Substitutions in an antibody Fv against a DUF1364 protein

The target was a DUF1364 domain-containing protein from Pseudomonadota, possibly a single domain of the full protein. Its modelled binding site combined a long loop with neighbouring helices.

Target sequence: MAKIVCKKARNSARGEDCTFNILEVCNFNSETTVLCHLPDGAKGMGMKSCDLTSAAYGCSSCHDVVDGRVYDDKYQEHSEWYMRRAQTRTLRRMIVIGVVKFG

Starting Fv: VH: QVQLVQSGAEVKKPGASVKVSCKASGYTYTLKSANWMRQAPGQGLEWMGWINAHGGTTTYADKFQGRVTFTLDTSISTAYMELSRLRSDDTAVYYCARWDDNEDYYLLYWGQGTLVTVSS VL: DVVMTQSPLSLPVTLGQPASISCRSSQSLLSNNGDNRLHWYLQKPGQSPQLLIYLASNRESGVPDRFSGSGSGTDFTLKISRVEAEDVGVYYCMQRLGRYITFGQGTKLEIK

The predicted pose of the binder on its target:
């Protein structure tokens, strides 16, 4: 499966709201927002790196937790929910701002 | 049952410092953040800022930058607010508050308030 | 800085009559996620503030259905369909769009 990579998407992240909003982790500082890599099922299908379909806007604090650099007990218990929410929010936002288009 | 219990009332002289504690209980997950507000007599609510222990993130309202320090001791589920160089117009009830258990857009749980009186 | 402006600041009401409080923000509170990040609190005399309405229109658990919230973007309204004696206190709107919180000035509701 071909990796979907978009430099426009990466460059769009600064200034956007964090889409994870991990409880008591999120710093709500849009200046720190980057396009974060998500561990997902595509990794088990010969895809080893993040692409647009497995990425989300995240603030620096949420990014550290999602990447496993910082432990958070609620995130560990609910990680799939947070990742799914972030992925959905990010895709919708990318469509609204024209980073992703259909047709 | 989530509760926030604050330290008792304090009387201070101008130029002193005060440290208010806020002990949390009844939460499923470790205490990682706290918001601080104050309310001068007869006045409205004023947000002072919040601390988030993850990544060392602390946001102070501009008015209090340089005079207030927030800390957390997660081992005893206690947040602290220290206000220095007190003036008479710092007389107020000080509140700690914490987010809903599932969302951090609004403050659901509030402490009982701590009256700090600054008088010469 | 997001400025929150409430009106009226003083609201005397006859028991059993409706009441309406307006809150206006200096910028849109509609988040990129589609939520209006505007909330309403009541501070009864001698008590800590308590949440009434979150995200513009959702009643917190235990809040009577005579309270309702509406509005979007910059203009929001809290309504009480029939004021009761226990509704006396100061009502605040509060925004948290980003990392800063701002309260409105407060609206003091009292029975006349």
């Amino acid at each position: 499966m071909a990796k979907i990579v978009c430099k426009k998407a990466r460059n769009s992240a600064r200034g956007e709201d964090c889409t994870f909003n991990i409880l008591e982790v999120c710093n709500f500082n849009s200046e720190t927002t980057v396009l974060c890599h998500l561990p997902d099922g595509a990794k088990g299908m010969g895809m080893k790196s993040c692409d647009l379909t497995s990425a989300a806007y995240g603030c620096s604090s949420c990014h550290d937790v999602v990447d496993g650099r910082v432990y958070d007990d609620k995130y560990q218990e609910h990680s799939e929910w947070y990742m799914r929410r972030a992925q959905t929010r990010t895709l919708r936002r990318m469509i609204v701002i024209g980073v992703v288009k259909f047709g | 049952q989530v509760q926030l219990v604050q330290s008792g009332a304090e009387v201070k002289k101008p130029g002193a410092s005060v440290k208010v504690s806020c002990k949390a209980s009844g939460y499923t997950y470790t205490l990682k953040s706290a918001n601080w507000m104050r309310q001068a007599p007869g006045q409205g609510l004023e947000w002072m800022g919040w601390i988030n222990a993850h990544g060392g993130t602390t946001t102070y309202a501009d008015k209090f930058q340089g005079r207030v320090t927030f800390t957390l001791d997660t081992s005893i589920s206690t947040a602290y607010m220290e206000l220095s160089r007190l003036r008479s117009d710092d007389t107020a009830v000080y509140y700690c508050a914490r987010w809903d258990d599932n969302e951090d857009y609004y403050l659901l749980y509030w402490g009982q308030g701590t009256l700090v009186t600054v008088s010469s | 800085d997001v400025v929150m402006t409430q009106s009226p600041l003083s609201l005397p009401v006859t028991l059993g009559q409706p009441a309406s409080i307006s809150c206006r923000s200096s910028q849109s509170l509609l988040s990129n996620n589609g939520d209006n990040r505007l909330h309403w609190y009541l501070q009864k005399p001698g008590q800590s503030p308590q949440l009434l309405i979150y995200l513009a229109s959702n009643r917190e658990s235990g809040v009577p259905d005579r309270f309702s919230g509406s509005g979007s973007g910059t203009d929001f309204t809290l309504k009480i369909s029939r004021v009761e004696a226990e509704d006396v206190g100061v009502y605040y709107c509060m925004q948290r769009l980003g990392r800063y919180i701002t309260f409105g000035q407060g609206t003091k509701l009292e029975i006349k």

The loop ran from D17 to N29, while the rest of the site included V70, D72 and helical residues between D73 and R93. Target residues carry no prefix, H: and L: mark the binder's heavy and light chains, and numbering is sequential along each chain. All structures and changes in binding were computed, not measured.

1. For the H:R98M + H:Y105D mutant, predicted affinity declined. In the starting CDR-H3, H:R98 formed a salt bridge with E24, while H:Y105 hydrogen-bonded to N21 and lay against F28. The mutant could not be placed reliably on the target. Removing a positive charge and adding a negative one may have been unfavourable near E24, but neither substitution could be blamed alone.

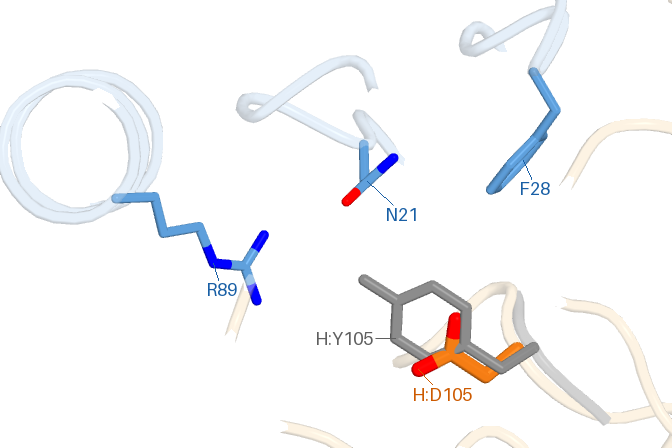
H:Y105D beside N21, F28 and R89, with the old side chain gray, the new one orange and target residues blue. In every panel, a dashed line is a polar contact in that particular model; the text follows the consensus of the predictions, so the two can differ.

2. Introduced into CDR-L1, L:N32S gave a predicted affinity that was essentially conserved. The asparagine had hydrogen-bonded to E16 and rested against D17 and R93. Serine bonded to D17 instead and still touched R93, apparently an even exchange, and was not carried forward.

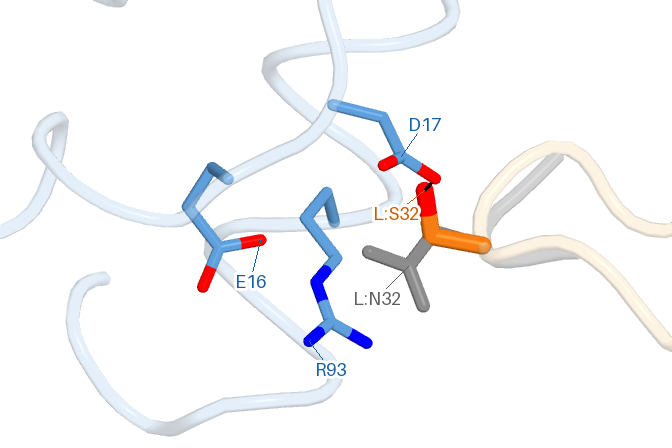
L:N32S with E16, D17 and R93.

3. With H:S33K + H:Y105T, the Fv was predicted to bind far more loosely. H:S33 in CDR-H1 had hydrogen-bonded to E24 through both backbone and hydroxyl, and H:Y105 had spanned N21 and F28. No dependable model of the complex emerged. Lysine may have been too long or threonine too short, and the pair did not distinguish these possibilities.

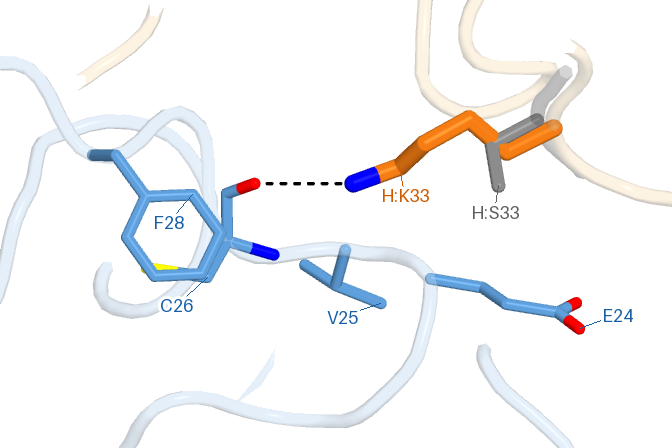
H:S33K with E24, V25, C26 and F28.

4. The H:Y29F mutant, set against the best design so far, was a far weaker binder in the prediction. This CDR-H1 tyrosine had lain along D73, K74 and E77, hydrogen-bonding to E77 and H78. The mutant's binding geometry was uncertain, but since phenylalanine lacks only the hydroxyl, the position seemed to need a polar tip against this charged helix.

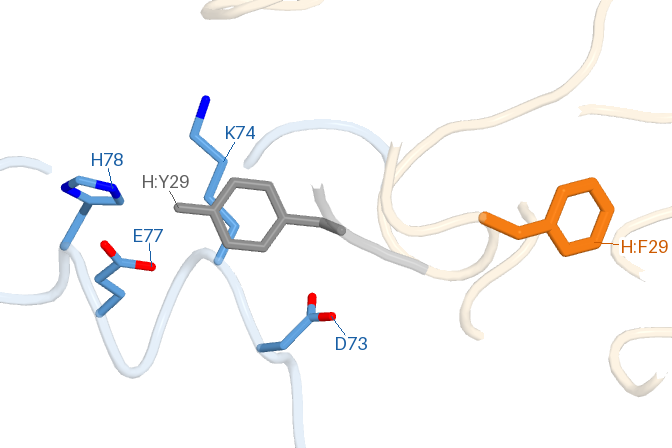
H:Y29F laid onto the earlier design's pose, with D73, K74, E77 and H78.

5. With H:K32N in CDR-H1, binding was expected to be compromised. Lysine had formed salt bridges with D72 and D73 and leaned on E24. Asparagine kept only the backbone hydrogen bond to E24, and CDR-H3 lost its hydrogen bonds to K74. A short, neutral side chain was probably a poor partner for this acidic patch.

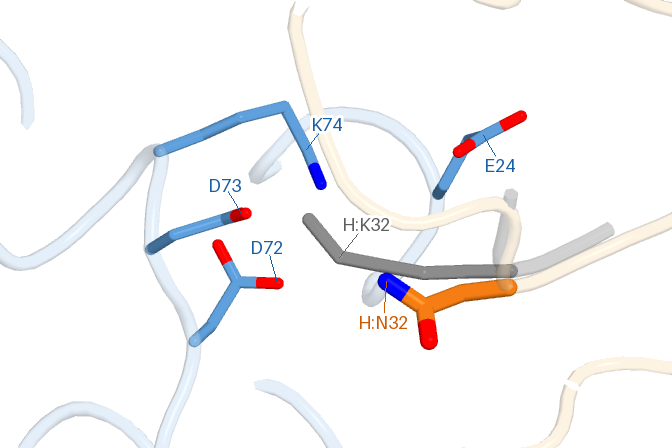
H:K32N with E24, D72, D73 and K74.

6. Swapping in H:D100P left the Fv an about equally good binder by prediction. Aspartate and proline both merely grazed L23, which may explain why this CDR-H3 position accepted such different chemistry. The salt bridge from H:E103 to R85 disappeared at no evident net cost. The starting design was retained.

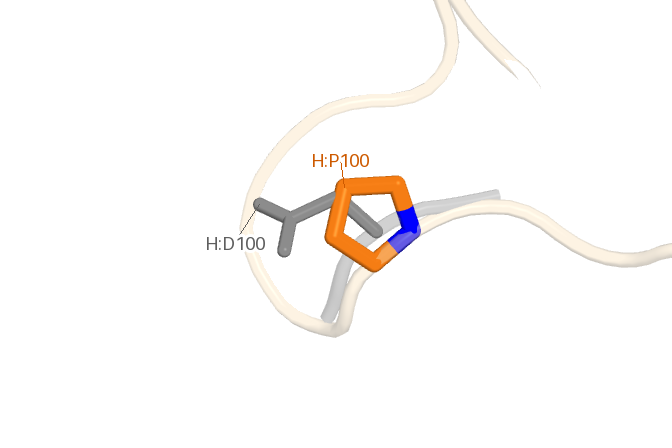
H:D100P, with no target residue near enough to be drawn.

7. For the H:D101V + L:N32K mutant, computed affinity held steady. Valine lost the backbone hydrogen bond that H:D101 had made to K74. The new lysine hydrogen-bonded to the G15 backbone and, through its own backbone, to D17, but brought a positive charge close to R93. Gains and losses may have cancelled, and neither substitution was kept.

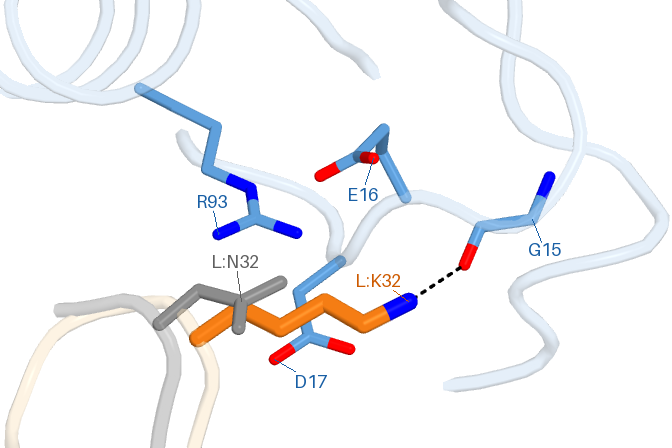
L:N32K with G15, E16, D17 and R93.

8. Introduced alone, H:S33N gave a predicted affinity that was severely compromised. Serine had fitted closely against E24, and the mutant yielded no trustworthy arrangement to compare with it. Asparagine can also hydrogen-bond, so the result suggested that size and geometry mattered here beyond polarity.

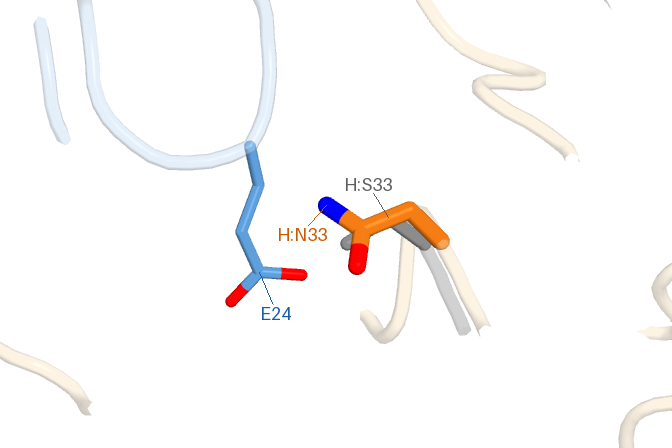
H:S33N beside E24.

9. With H:Y29R, the Fv was predicted to bind much like the best design so far, which stayed in place. Arginine gave up the hydrogen bonds to E77 and H78 but remained against K74 and formed a salt bridge with D73, while H:T30 lost its bonds to that residue. Unlike phenylalanine, it offered an alternative polar interaction, which plausibly compensated.

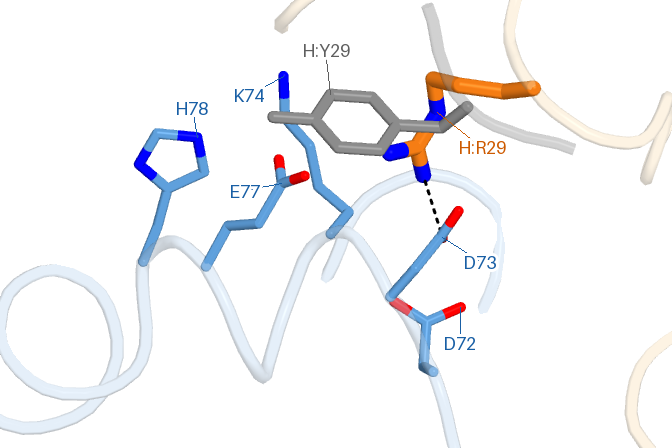
H:Y29R with D72, D73, K74, E77 and H78.

10. The L:N32G mutant was a stronger predicted binder and became the best design so far. Glycine gave up the contacts with E16 and R93 and made a backbone hydrogen bond to D17, while H:Y105 gained a hydrogen bond to R89. Lysine had also bonded to D17 through its backbone, so that contact seemed an incomplete explanation. Glycine's conformational freedom may have let CDR-L1 settle more comfortably.

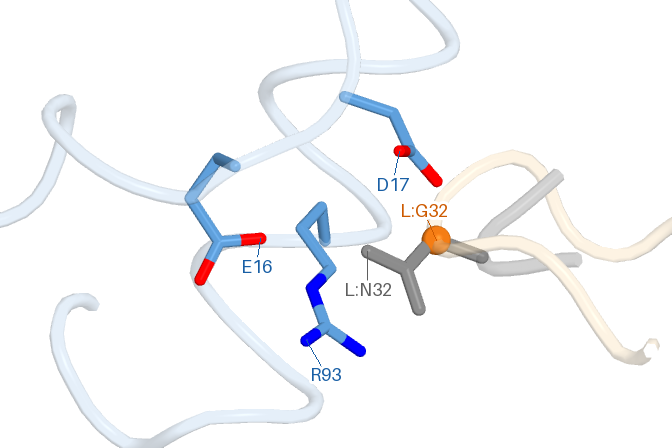
L:N32G with E16, D17 and R93.

11. With H:S33R added to that design, binding was expected to be greatly compromised. Arginine still touched E24 and reached the C26 backbone, but serine's hydrogen bond to E24 was gone. H:Y29 also lost its bonds to E77 and H78, suggesting that the bulky side chain had shifted CDR-H1 on the target.

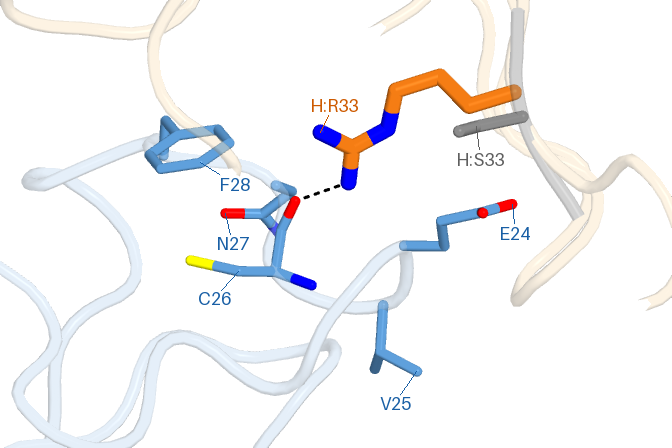
H:S33R with E24, V25, C26, N27 and F28.

12. Swapping H:W50N + H:H54Q into CDR-H2 left predicted binding about as good as before. Tryptophan had covered N27 and F28, whereas asparagine found no lasting partner. Glutamine traded histidine's contacts with V25 and D72 for contact with V70 and a hydrogen bond to the Y71 backbone. L:R99 regained contact with F28, perhaps offsetting the missing tryptophan. The pair was not carried forward.

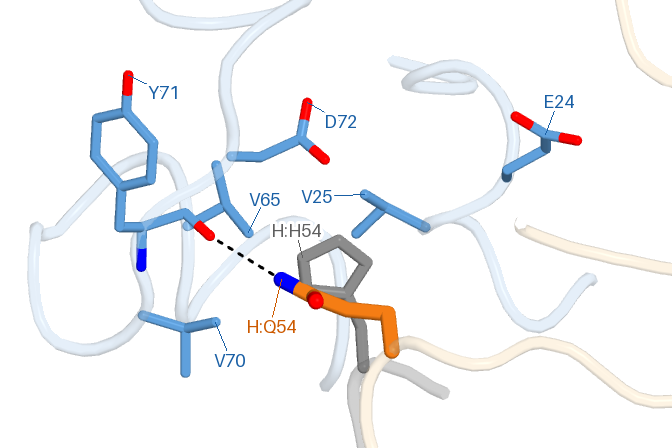
H:H54Q with nearby target residues including V25, V70, Y71 and D72.

13. For the H:N52L + H:D100S mutant, predicted affinity improved, and both substitutions joined L:N32G. In CDR-H2, asparagine had hydrogen-bonded to the backbone of V25 and C26; leucine instead nestled against E24, V25 and N27. H:S100, like the aspartate before it, only brushed L23. Broader packing by leucine was a plausible explanation, but an effect of serine on CDR-H3 could not be excluded.

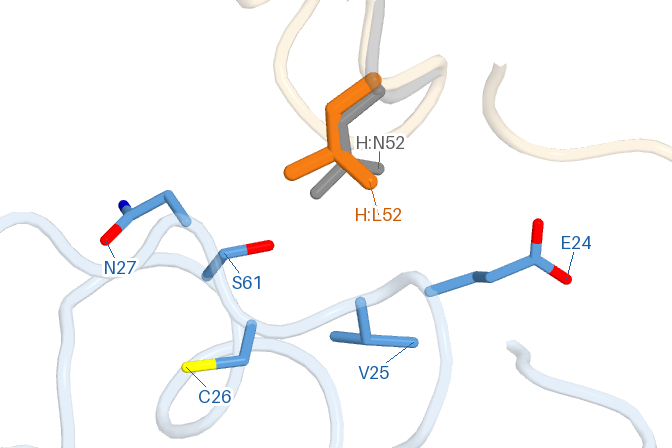
H:N52L with E24, V25, C26, N27 and S61.

14. Introduced into CDR-L3, L:R96Q gave an improved computed affinity and was kept. Both side chains lay against F28, so the local contact did not explain the gain. The differences appeared in CDR-H3: H:E103 gained a salt bridge with K74 and contacts with W81 and Y82, while H:D104 released L23 and E24, and H:W99 left E24. The smaller, neutral glutamine may have acted indirectly by letting that loop rearrange.

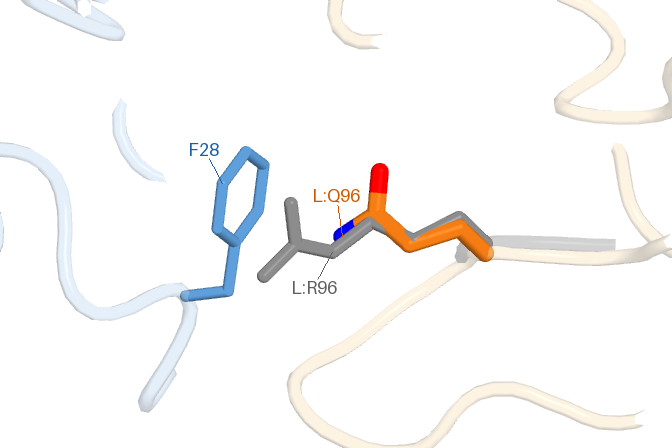
L:R96Q beside F28.

15. With L:D35W + L:Q96I, the Fv was predicted to bind far more loosely, and the pair was dropped. L:D35 in CDR-L1 had formed a salt bridge with R89, and L:Q96 had touched F28. Neither hydrophobic replacement held a consistent contact with the target, and either loss could have contributed.

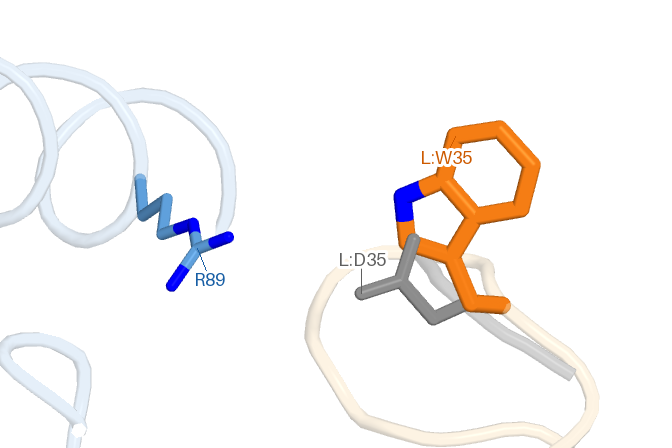
L:D35W beside R89.

The best design overall carried H:N52L + H:D100S + L:N32G + L:R96Q. It was predicted to bind far better than the starting Fv, and its interface was modelled with confidence.

Final Fv: VH: QVQLVQSGAEVKKPGASVKVSCKASGYTYTLKSANWMRQAPGQGLEWMGWILAHGGTTTYADKFQGRVTFTLDTSISTAYMELSRLRSDDTAVYYCARWSDNEDYYLLYWGQGTLVTVSS VL: DVVMTQSPLSLPVTLGQPASISCRSSQSLLSGNGDNRLHWYLQKPGQSPQLLIYLASNRESGVPDRFSGSGSGTDFTLKISRVEAEDVGVYYCMQQLGRYITFGQGTKLEIK

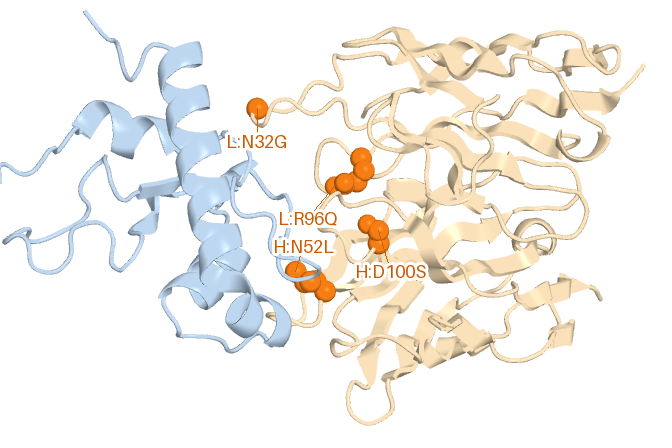
The whole final complex, with the target pale blue, the binder pale orange and side chains that differ from the start as orange spheres.

Taken together, the predictions favoured a binder that met the target's acidic residues with well-fitted polar groups: a small serine at H:33 against E24, a long positive side chain at H:32 for D72 and D73, and a polar-tipped tyrosine or arginine at H:29. They also supported keeping H:R98 opposite E24, the aromatic H:Y105 over N21 and F28, and L:D35 opposite R89, although these were changed only in pairs. Around that core they favoured glycine at L:32, glutamine at L:96, and leucine at H:52 together with serine at H:100. Positions H:50, H:54 and H:101 appeared more forgiving. The changes to avoid, by these predictions, were a larger side chain at H:33, a purely nonpolar ring at H:29 and a short, neutral residue at H:32.